The target is a Pseudomonadota protein containing the C-terminal domain of the hydrogenase expression protein HupH. Its site combines strands with neighboring helices and loops, offering both hydrophobic side chains and exposed backbone.

Target sequence: MRDFHIPVVGIDSQSEAEEVRYLPLPGEMTTFAMPVVNLVADPEILEAVCTVLENLRSAMLTKRDAKIDLTRLTPDVVELINQSLGQGEVSVIVRNPSNLHIQETVFAGIWRIQKMSTQSVVSSDMLHACAIPAEVQKSALSGTTVVSVPPMRQGIMNAPAVLNELLERSKKYQEGNAAHIINLSLLPMSPEDLAYLYDAFGTGTVSILSRGYGNCRITSTRLANVWWVQYFNSTDQIILNTLEVVDVPEVALAADEDFLESVVRLGEWLSVMREQ

The starting minibinder, 94 residues long: RRYKIIKHILKIFFRSLSVGFDNLDDMIDELAEKIMEKLDNDDDNDEDLKEAMKKIFEKYGVDGNFYYKDPATGEIYPYDIDEIIKRLKQLFNV

Predicted complex (target, then binder):
């Protein structure tokens, strides 16, 4: 069982406080890659996979929210689906009580959602076409609580004002509103300021890794609609440290253009596979 | 997609800065193109990128400082163009 471990957020990459580190990648997680065309498959298994994926594609053409249940499919069909869809740039772990592993496929906006039992066995397996599965926002909100103000300590400067702003914005937030972003990297923030914020609202149940140029690590907090969003360059140095007030940070979402492109790309893939 | 991620990071960075410049989205597009060119061409000349960024800032009316207004306190922190360029190069390891 591979663990996602959330680093202590809001701390400069140059300090000893960064010993609590980046999300570990699952050990068998493949790099982002296009699906391999030379898959060997029994014709009946191939037809079953193509039927599932064509049904998904057809649903995507009529709406932006399409689901296919994979739980009862045979292992051979599921394995070919795994090979066909691969692993994309965005991964999500939702901890207790939901215990979800969510992985974007190589087709942006198509997500694999697996619910894990208490024994780390997959109990539900879904494909979901959407900007991001609603379970992400729902789980982040369900992990929230009333936030108390931590005690003042020497070295704290800007953090109490930042906390007050976040509390106010969280109370007033309405779903769909544009993100309110506090760029901690452009404020005079001591390590004590960052610890104060962490003490106040810490981390919640949702961790998101968005890969592309560098890594973007997104961690829910105990404060509703507030997220740690940390940007890293291609050499894994933290370079932007932010807090966002938003339902789900935009960097994790499949954009409309990418969703539509995925419909086209999936159709092209299906055409190739059916011609063998 | 790398281009879209670079543009998103630039939007986050410059959305936090307030200075009297026009057409922020257009400036971000030009910056993203130059960063992509540097990343794609394996160009080692740091002064060419720095000069290109300065020209882009000047084109959009920025020739002195950027300012960040703390949303919680209203305090204003100045960042000169050289400091902004340094941070941008660090953001993208260029």
């Amino acid at each position: 069982m591979r663990d996602f471990h959330i680093p202590v957020v809001g701390i400069d990459s140059q300090s000893e406080a960064e010993e609590v580190r980046y999300l570990p990648l699952p050990g068998e997680m493949t790099t982002f890659a296009m699906p391999v065309v030379n898959l060997v498959a029994d014709p009946e298994i191939l037809e079953a996979v193509c039927t599932v994926l064509e049904n998904l594609r057809s649903a995507m053409l009529t709406k932006r929210d399409a689901k296919i249940d994979l739980t009862r499919l045979t292992p051979d069909v599921v394995e070919l689906i795994n090979q066909s869809l691969g692993q994309g740039e965005v991964s999500v772990i939702v901890r207790n009580p939901s215990n979800l592993h969510i992985q974007e496929t190589v087709f942006a906006g198509i997500w694999r959602i697996q619910k894990m039992s208490t024994q780390s066995v997959v109990s539900s397996d879904m494909l979901h076409a959407c900007a991001i599965p609603a379970e992400v926002q729902k789980s982040a909100l369900s992990g929230t609580t009333v936030v108390s103000v931590p005690p003042m300590r020497q070295g704290i400067m800007n953090a109490p004002a930042v906390l007050n702003e976040l509390l106010e914005r969280s109370k007033k937030y309405q779903e769909g509103n544009a993100a309110h972003i506090i760029n901690l990297s452009l404020l005079p923030m001591s390590p004590e300021d960052l610890a104060y914020l962490y003490d106040a609202f810490g981390t919640g149940t949702v961790s998101i890794l968005s890969r592309g140029y560098g890594n973007c690590r997104i961690t829910s907090t105990r404060l509703a609609n507030v997220w740690w969003v940390q940007y890293f360059n291609s050499t894994d140095q933290i370079i932007l440290n932010t807090l966002e007030v938003v339902d789900v940070p935009e960097v994790a979402l499949a954009a409309d253009e990418d969703f539509l492109e995925s419909v086209v790309r999936l159709g092209e893939w299906l055409s190739v596979m059916r011609e063998q | 997609r790398r281009y879209k991620i670079i543009k998103h990071i630039l939007k986050i960075f410059f959305r936090s800065l307030s200075v009297g410049f026009d057409n922020l989205d257009d400036m971000i597009d030009e910056l993203a193109e130059k960063i992509m060119e540097k990343l794609d061409n394996d160009d080692d000349n740091d002064e060419d990128l720095k000069e290109a960024m300065k020209k882009i800032f000047e084109k959009y009316g920025v020739d002195g400082n950027f300012y960040y207004k703390d949303p919680a306190t209203g305090e204003i922190y100045p960042y000169d163009i050289d400091e902004i360029i340094k941070r941008l190069k660090q953001l993208f390891n260029v």

All structures and changes in binding are computed predictions, with no measurement to confirm them. Each step mutates the binder and is judged against the template, the best design up to that point.

## Step 1: R1K, K11M, Q90E

Problem: Binder Arg1 forms a salt bridge with target Glu89. Lys11, in helix 1, has no stable partner, and Gln90, in helix 4, grazes target Ile239. What do R1K, K11M and Q90E do together?

Solution: The design ranks far better and becomes the template. The binder repositions, and Lys1 loses the salt bridge. Met11 brushes target Ile181, while Glu90 hydrogen-bonds to target Asn233 and rests against Ile239. That new anchor may help, but no mutation can be credited alone.

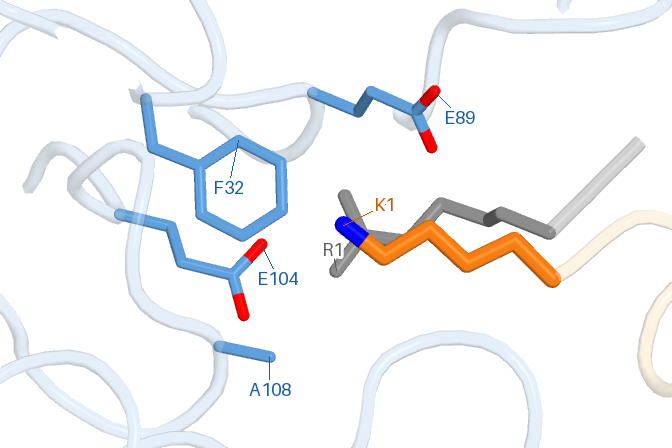
R1K near target Glu89 and Ala108, with the old side chain gray, the new one orange and target residues blue. Throughout, dashed lines are the polar contacts of just the one model drawn; only those that persist from model to model count as bonds in the text.

## Step 2: R15Q

Problem: Arg15, in binder helix 1, only skims target Ala178. Does R15Q matter?

Solution: It is predicted to be beneficial and is kept. Gln15 lies against target Ile181 and hydrogen-bonds to the backbone of Ala179 and Ile181. A shorter amide, both donor and acceptor, probably suits this exposed backbone.

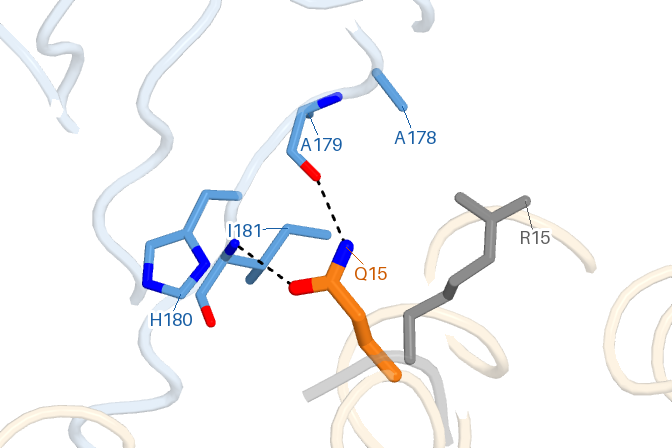
R15Q beside target Ala178, Ala179, His180 and Ile181.

## Step 3: I5V, R87V

Problem: Binder Ile5, in helix 1, touches target Tyr231. Arg87, in helix 4, contacts target Ile239 and Leu240, bonding to the former's backbone. How do I5V and R87V fare?

Solution: The pair ranks better and carries forward. The valines retain target Tyr231 and Leu240 respectively, and binder Leu91 gains a backbone hydrogen bond with target Gly214. Smaller hydrophobic side chains may let the helices settle more comfortably.

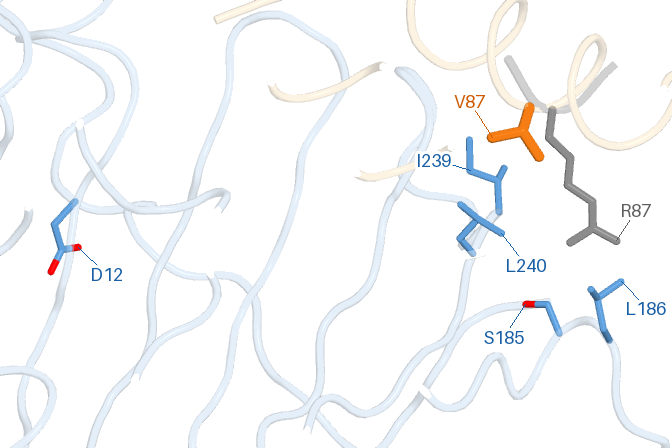
R87V beside target Ile239 and Leu240.

## Step 4: V5I, I12H, Q15V, D70M

Problem: Binder Ile12, in helix 1, nestles among target Ile181, Asn183, Tyr231, Leu240 and Thr242. Val5 meets target Tyr231, Gln15 holds target backbone, and Asp70, in strand 1, touches target Leu187. What follows from V5I, I12H, Q15V and D70M?

Solution: The set is predicted to be neutral, so the template stays. Ile5 keeps its partner, His12 trades some packing for hydrogen bonds to target Thr242 and Glu244, Val15 loses the backbone bonds, and Met70 adds target Ala161 and Val162. Gains and losses may cancel.

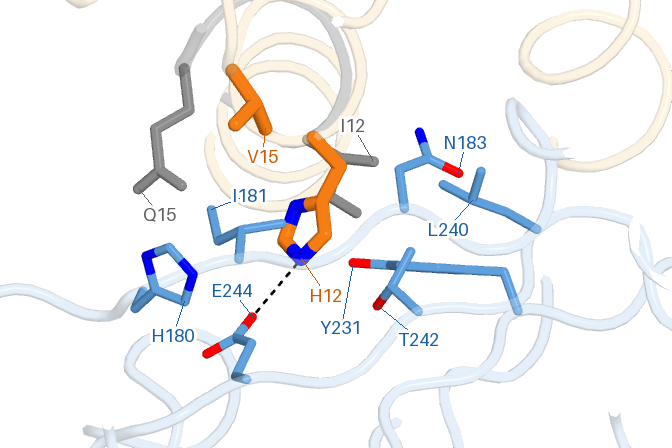
I12H and Q15V with target Ile181, Asn183, Thr242 and Glu244.

## Step 5: R2E, I12S, E83R

Problem: In binder helix 1, Arg2 leans on target Tyr213 and Ile12 fills its largely hydrophobic niche. Glu83, in helix 4, grazes target Leu186. What about R2E, I12S and E83R?

Solution: This variant ranks worse and is dropped. Glu2 hydrogen-bonds to target Tyr213, Ser12 to target Asn183, and Arg83 to the backbone of target Ser185. Serine gives up most of isoleucine's packing, though this step cannot separate that from the two charge reversals.

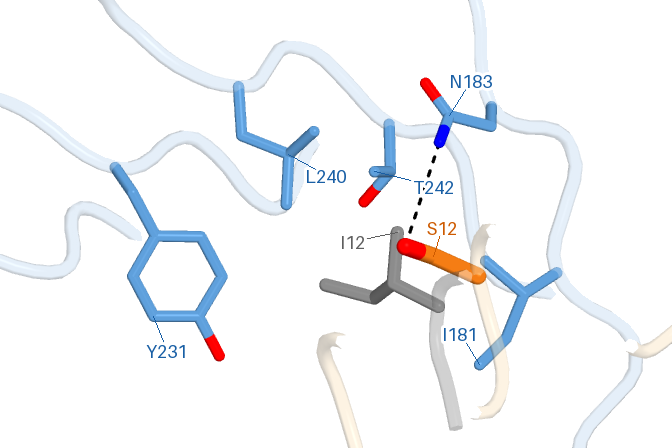
I12S among target Ile181, Asn183, Tyr231 and Leu240.

## Step 6: Y77V, L91M

Problem: Binder Tyr77, in strand 2, rests on target Pro188. Leu91, in helix 4, contacts target Tyr231 and Ile239 and shares a backbone bond with Gly214. Where do Y77V and L91M lead?

Solution: They are predicted to be deleterious and are discarded. Met91 keeps the packing without the backbone bond, and Val77 loses touch with the target. Removing an aromatic ring from proline plausibly contributes.

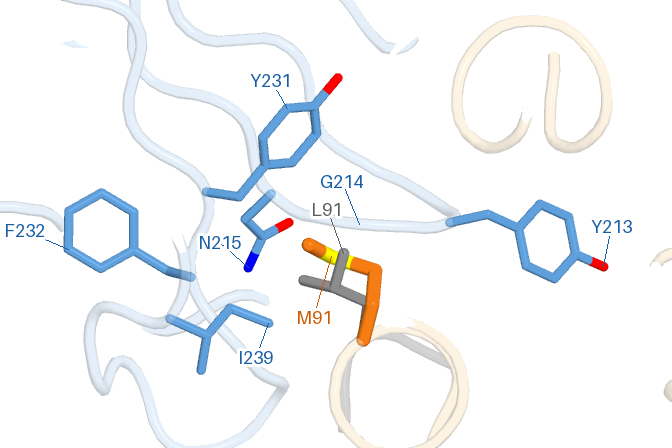
L91M near target Gly214, Tyr231 and Ile239.

## Step 7: K4Q, I12S, E83R, L91N

Problem: Lys4, in binder helix 1, bonds to the backbone of target Val251 and Leu253. Binder Ile12 and Leu91 both touch target Tyr231, and Glu83 skims target Leu186. How do K4Q, I12S, E83R and L91N combine?

Solution: The result ranks better and is the new template. All four positions hydrogen-bond to the target: Gln4 to the Glu250 and Leu253 backbone, Arg83 to the Ser185 backbone, Asn91 to the Tyr213 backbone, and Ser12, through its own backbone, to Asn183. These bonds may outweigh the lost packing. Since step 5 shares I12S and E83R, the difference presumably lies in adding K4Q and L91N, sparing Arg2, or both.

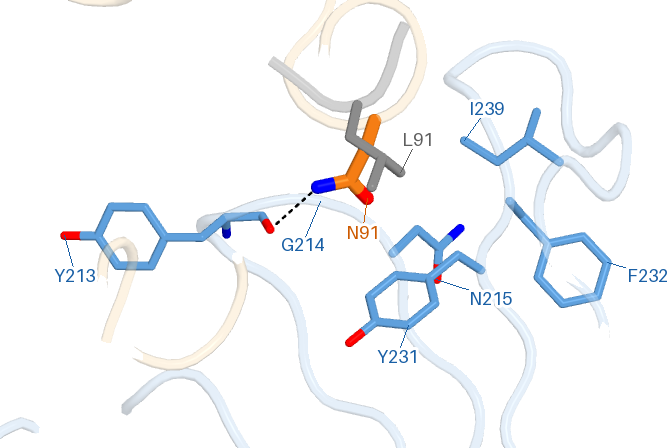
L91N near target Tyr213, Gly214 and Tyr231.

## Step 8: D70H, P71L, V87I

Problem: Binder Asp70 now bonds to target Asn158, loop residue Pro71 sits against target His180 and Ile182, and Val87 meets target Leu240. What is the effect of D70H, P71L and V87I?

Solution: The design ranks worse, leaving the template unchanged. His70 reaches target Ile182 but loses the hydrogen bond, while Leu71 and Ile87 make only glancing contact. The larger side chains seem to fit less well.

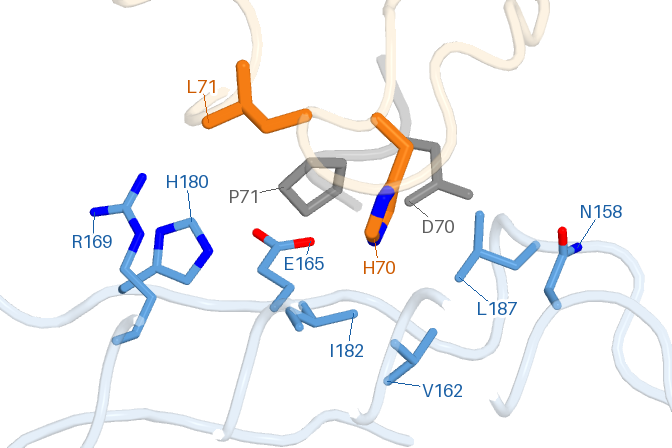
D70H and P71L with target Asn158, His180, Ile182 and Leu187.

## Step 9: R2E, S16Q, Y79D

Problem: Binder Arg2 touches target Tyr213. In the binder's loops, Ser16 has no lasting partner and Tyr79 covers target Leu186. How do R2E, S16Q and Y79D compare?

Solution: Predicted to be deleterious, they are left behind. Glu2 keeps its contact and Gln16 stays free, but Asp79 hardly reaches target Leu186. A short carboxylate is probably a poor cover for leucine, although R2E may share the blame.

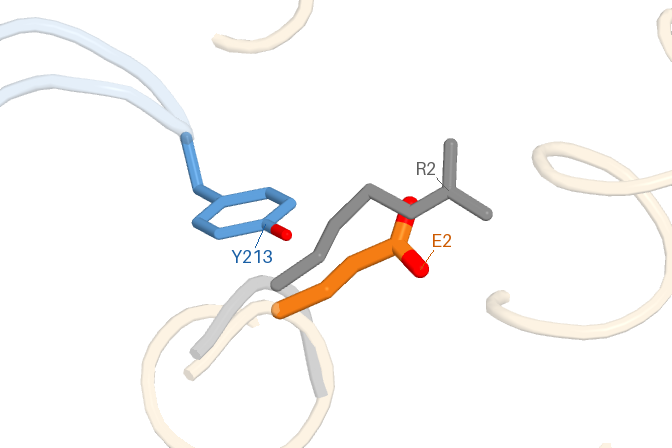
R2E beside target Tyr213.

## Step 10: F66W

Problem: Phe66, in a binder loop, makes no persistent target contact. Does F66W change anything?

Solution: It ranks worse and is not kept. Trp66 is also out of contact, so its own interactions offer no explanation. Nearby, binder Tyr68 loses target Asn183 and binder Asp70 loses target Leu187, suggesting that the larger ring disturbs strand 1.

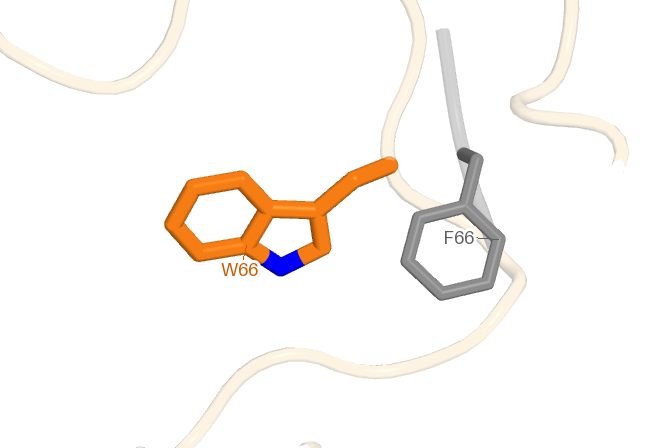
F66W, with the old binder overlaid on the new pose and no target residue near enough to draw.

## Step 11: P71A, Y77N, E90H, F92T

Problem: Binder Pro71 contacts target His180 and Ile182, and Tyr77 covers target Leu187 and Pro188. In helix 4, Glu90 bonds to target Asn233 and Phe92 meets target Tyr213. What comes of P71A, Y77N, E90H and F92T?

Solution: The variant ranks far worse, and the template holds. Ala71 and Asn77 disengage, His90 loses the hydrogen bond, and the binder moves, though Thr92 still reaches target Tyr213. Weakening several anchors at once likely explains the large drop.

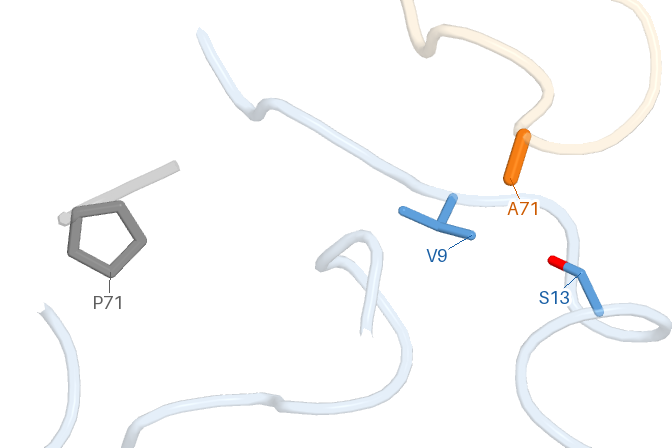
P71A with target Val9 and Ser13, the old binder overlaid on the new pose.

## Step 12: Q4R, Y68R, D70H

Problem: Binder Gln4 bridges the backbone of target Glu250 and Leu253. In strand 1, Tyr68 bonds to the target's Asn183 backbone and covers its Leu186 and Leu187, while Asp70 contacts target Asn158 and Leu187. How do Q4R, Y68R and D70H rank?

Solution: They rank worse and are set aside. Arg4 retains only target Leu253, Arg68 only target Leu186, now with a backbone bond, and His70 only target Asn158. Each engages less of the site, a plausible cost.

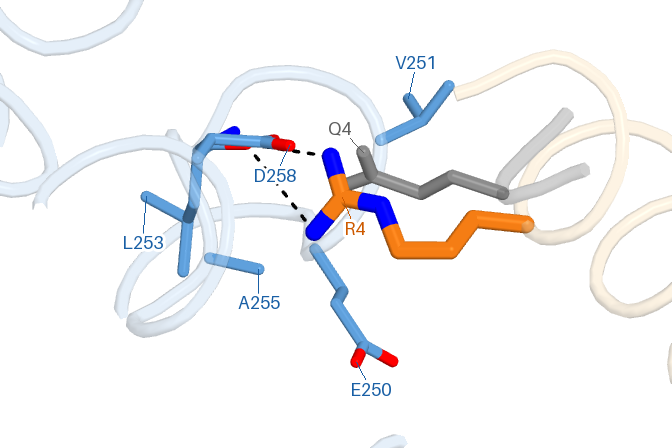
Q4R near target Glu250, Val251 and Leu253.

## Step 13: K1M, V87L, E90K, N93Q

Problem: Binder Lys1 touches target Tyr213, Val87 meets target Leu240, Glu90 bonds to target Asn233, and loop residue Asn93 brushes target Ser234. What happens with K1M, V87L, E90K and N93Q?

Solution: The set is predicted to be strongly deleterious and is rejected. The binder cannot be placed reliably, so contacts cannot explain why. Charge reversal at position 90 is one suspect.

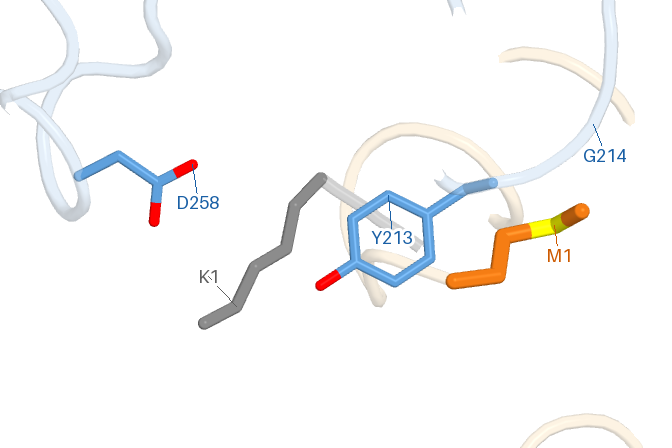
K1M near target Tyr213, Gly214 and Asp258, with the variant overlaid on the template's pose.

## Step 14: I9H

Problem: Ile9, in binder helix 1, lies against target Tyr231 and Leu240. What does I9H do?

Solution: This lone mutation ranks far worse and is dropped. His9 keeps both neighbors, but binder Met11 and Gln15 lose packing against target Ile181, and binder Phe13 leaves target Leu240. A polar ring probably suits this hydrophobic patch poorly and unsettles the helix.

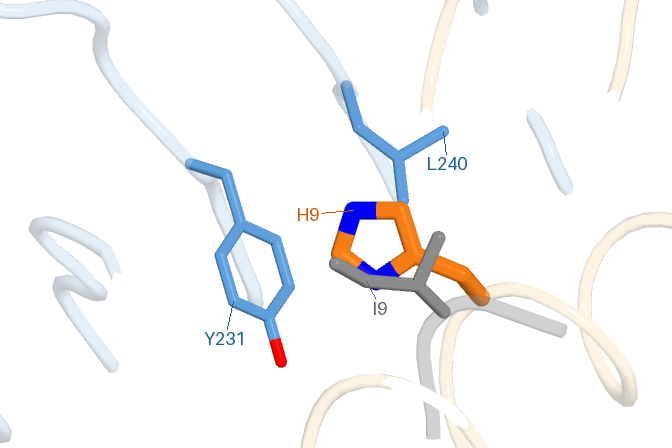
I9H beside target Tyr231 and Leu240.

## Step 15: D70N, P71A, Y77I

Problem: Binder Asp70 contacts target Asn158 and Leu187, Pro71 meets target His180 and Ile182, and Tyr77 covers target Leu187 and Pro188. How do D70N, P71A and Y77I fare?

Solution: They are predicted to be deleterious, so the template stands. Asn70 preserves the bond to target Asn158 but loses Leu187, and Ala71 and Ile77 merely graze the surface. Thinner packing is the likely cause.

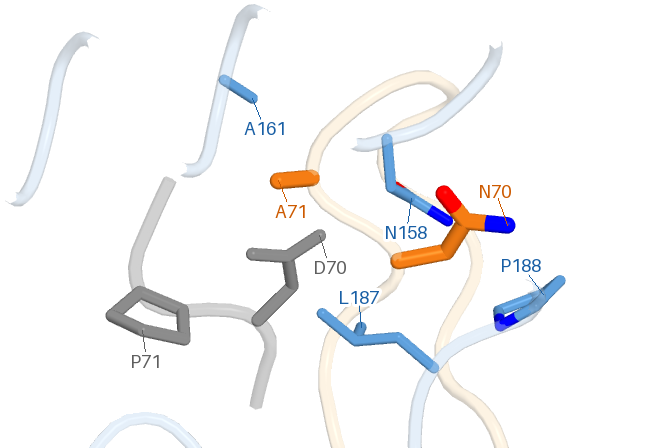
P71A and D70N near target Asn158, Ala161 and Leu187, with the old binder overlaid on the new pose.

## What the target wants

The best design overall comes from step 7. It carries R1K, K4Q, I5V, K11M, I12S, R15Q, E83R, R87V, Q90E and L91N, ranks far better than the start, and has a confidently predicted interface.

Final sequence: KRYQVIKHILMSFFQSLSVGFDNLDDMIDELAEKIMEKLDNDDDNDEDLKEAMKKIFEKYGVDGNFYYKDPATGEIYPYDIDRIIKVLKENFNV

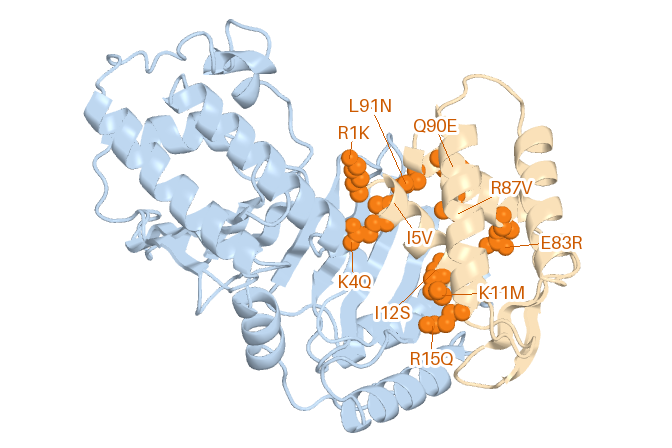
The final complex, with the target pale blue, the binder pale orange and side chains that differ from the start as orange spheres.

The predictions favor a hydrophobic center, with binder Val5, Ile9, Phe13 and Val87 covering target Tyr231 and Leu240. Around it, they favor polar side chains that reach target backbone. Binder Gln15 has the clearest support, while Gln4, Arg83 and Asn91 succeed only as a group, alongside the small Ser12. Binder Glu90 adds a bond to target Asn233.

Along the target's Leu186 to Pro188 stretch, the predictions favor aromatic rings at binder positions 68, 77 and 79, with Asp70 bonding to target Asn158 and Pro71 fitted against target His180 and Ile182. They argue most directly against histidine at binder position 9 and tryptophan at 66. On the weaker evidence of combined mutations, they also discourage replacing the binder's Arg2, Pro71, Glu90 or interface tyrosines.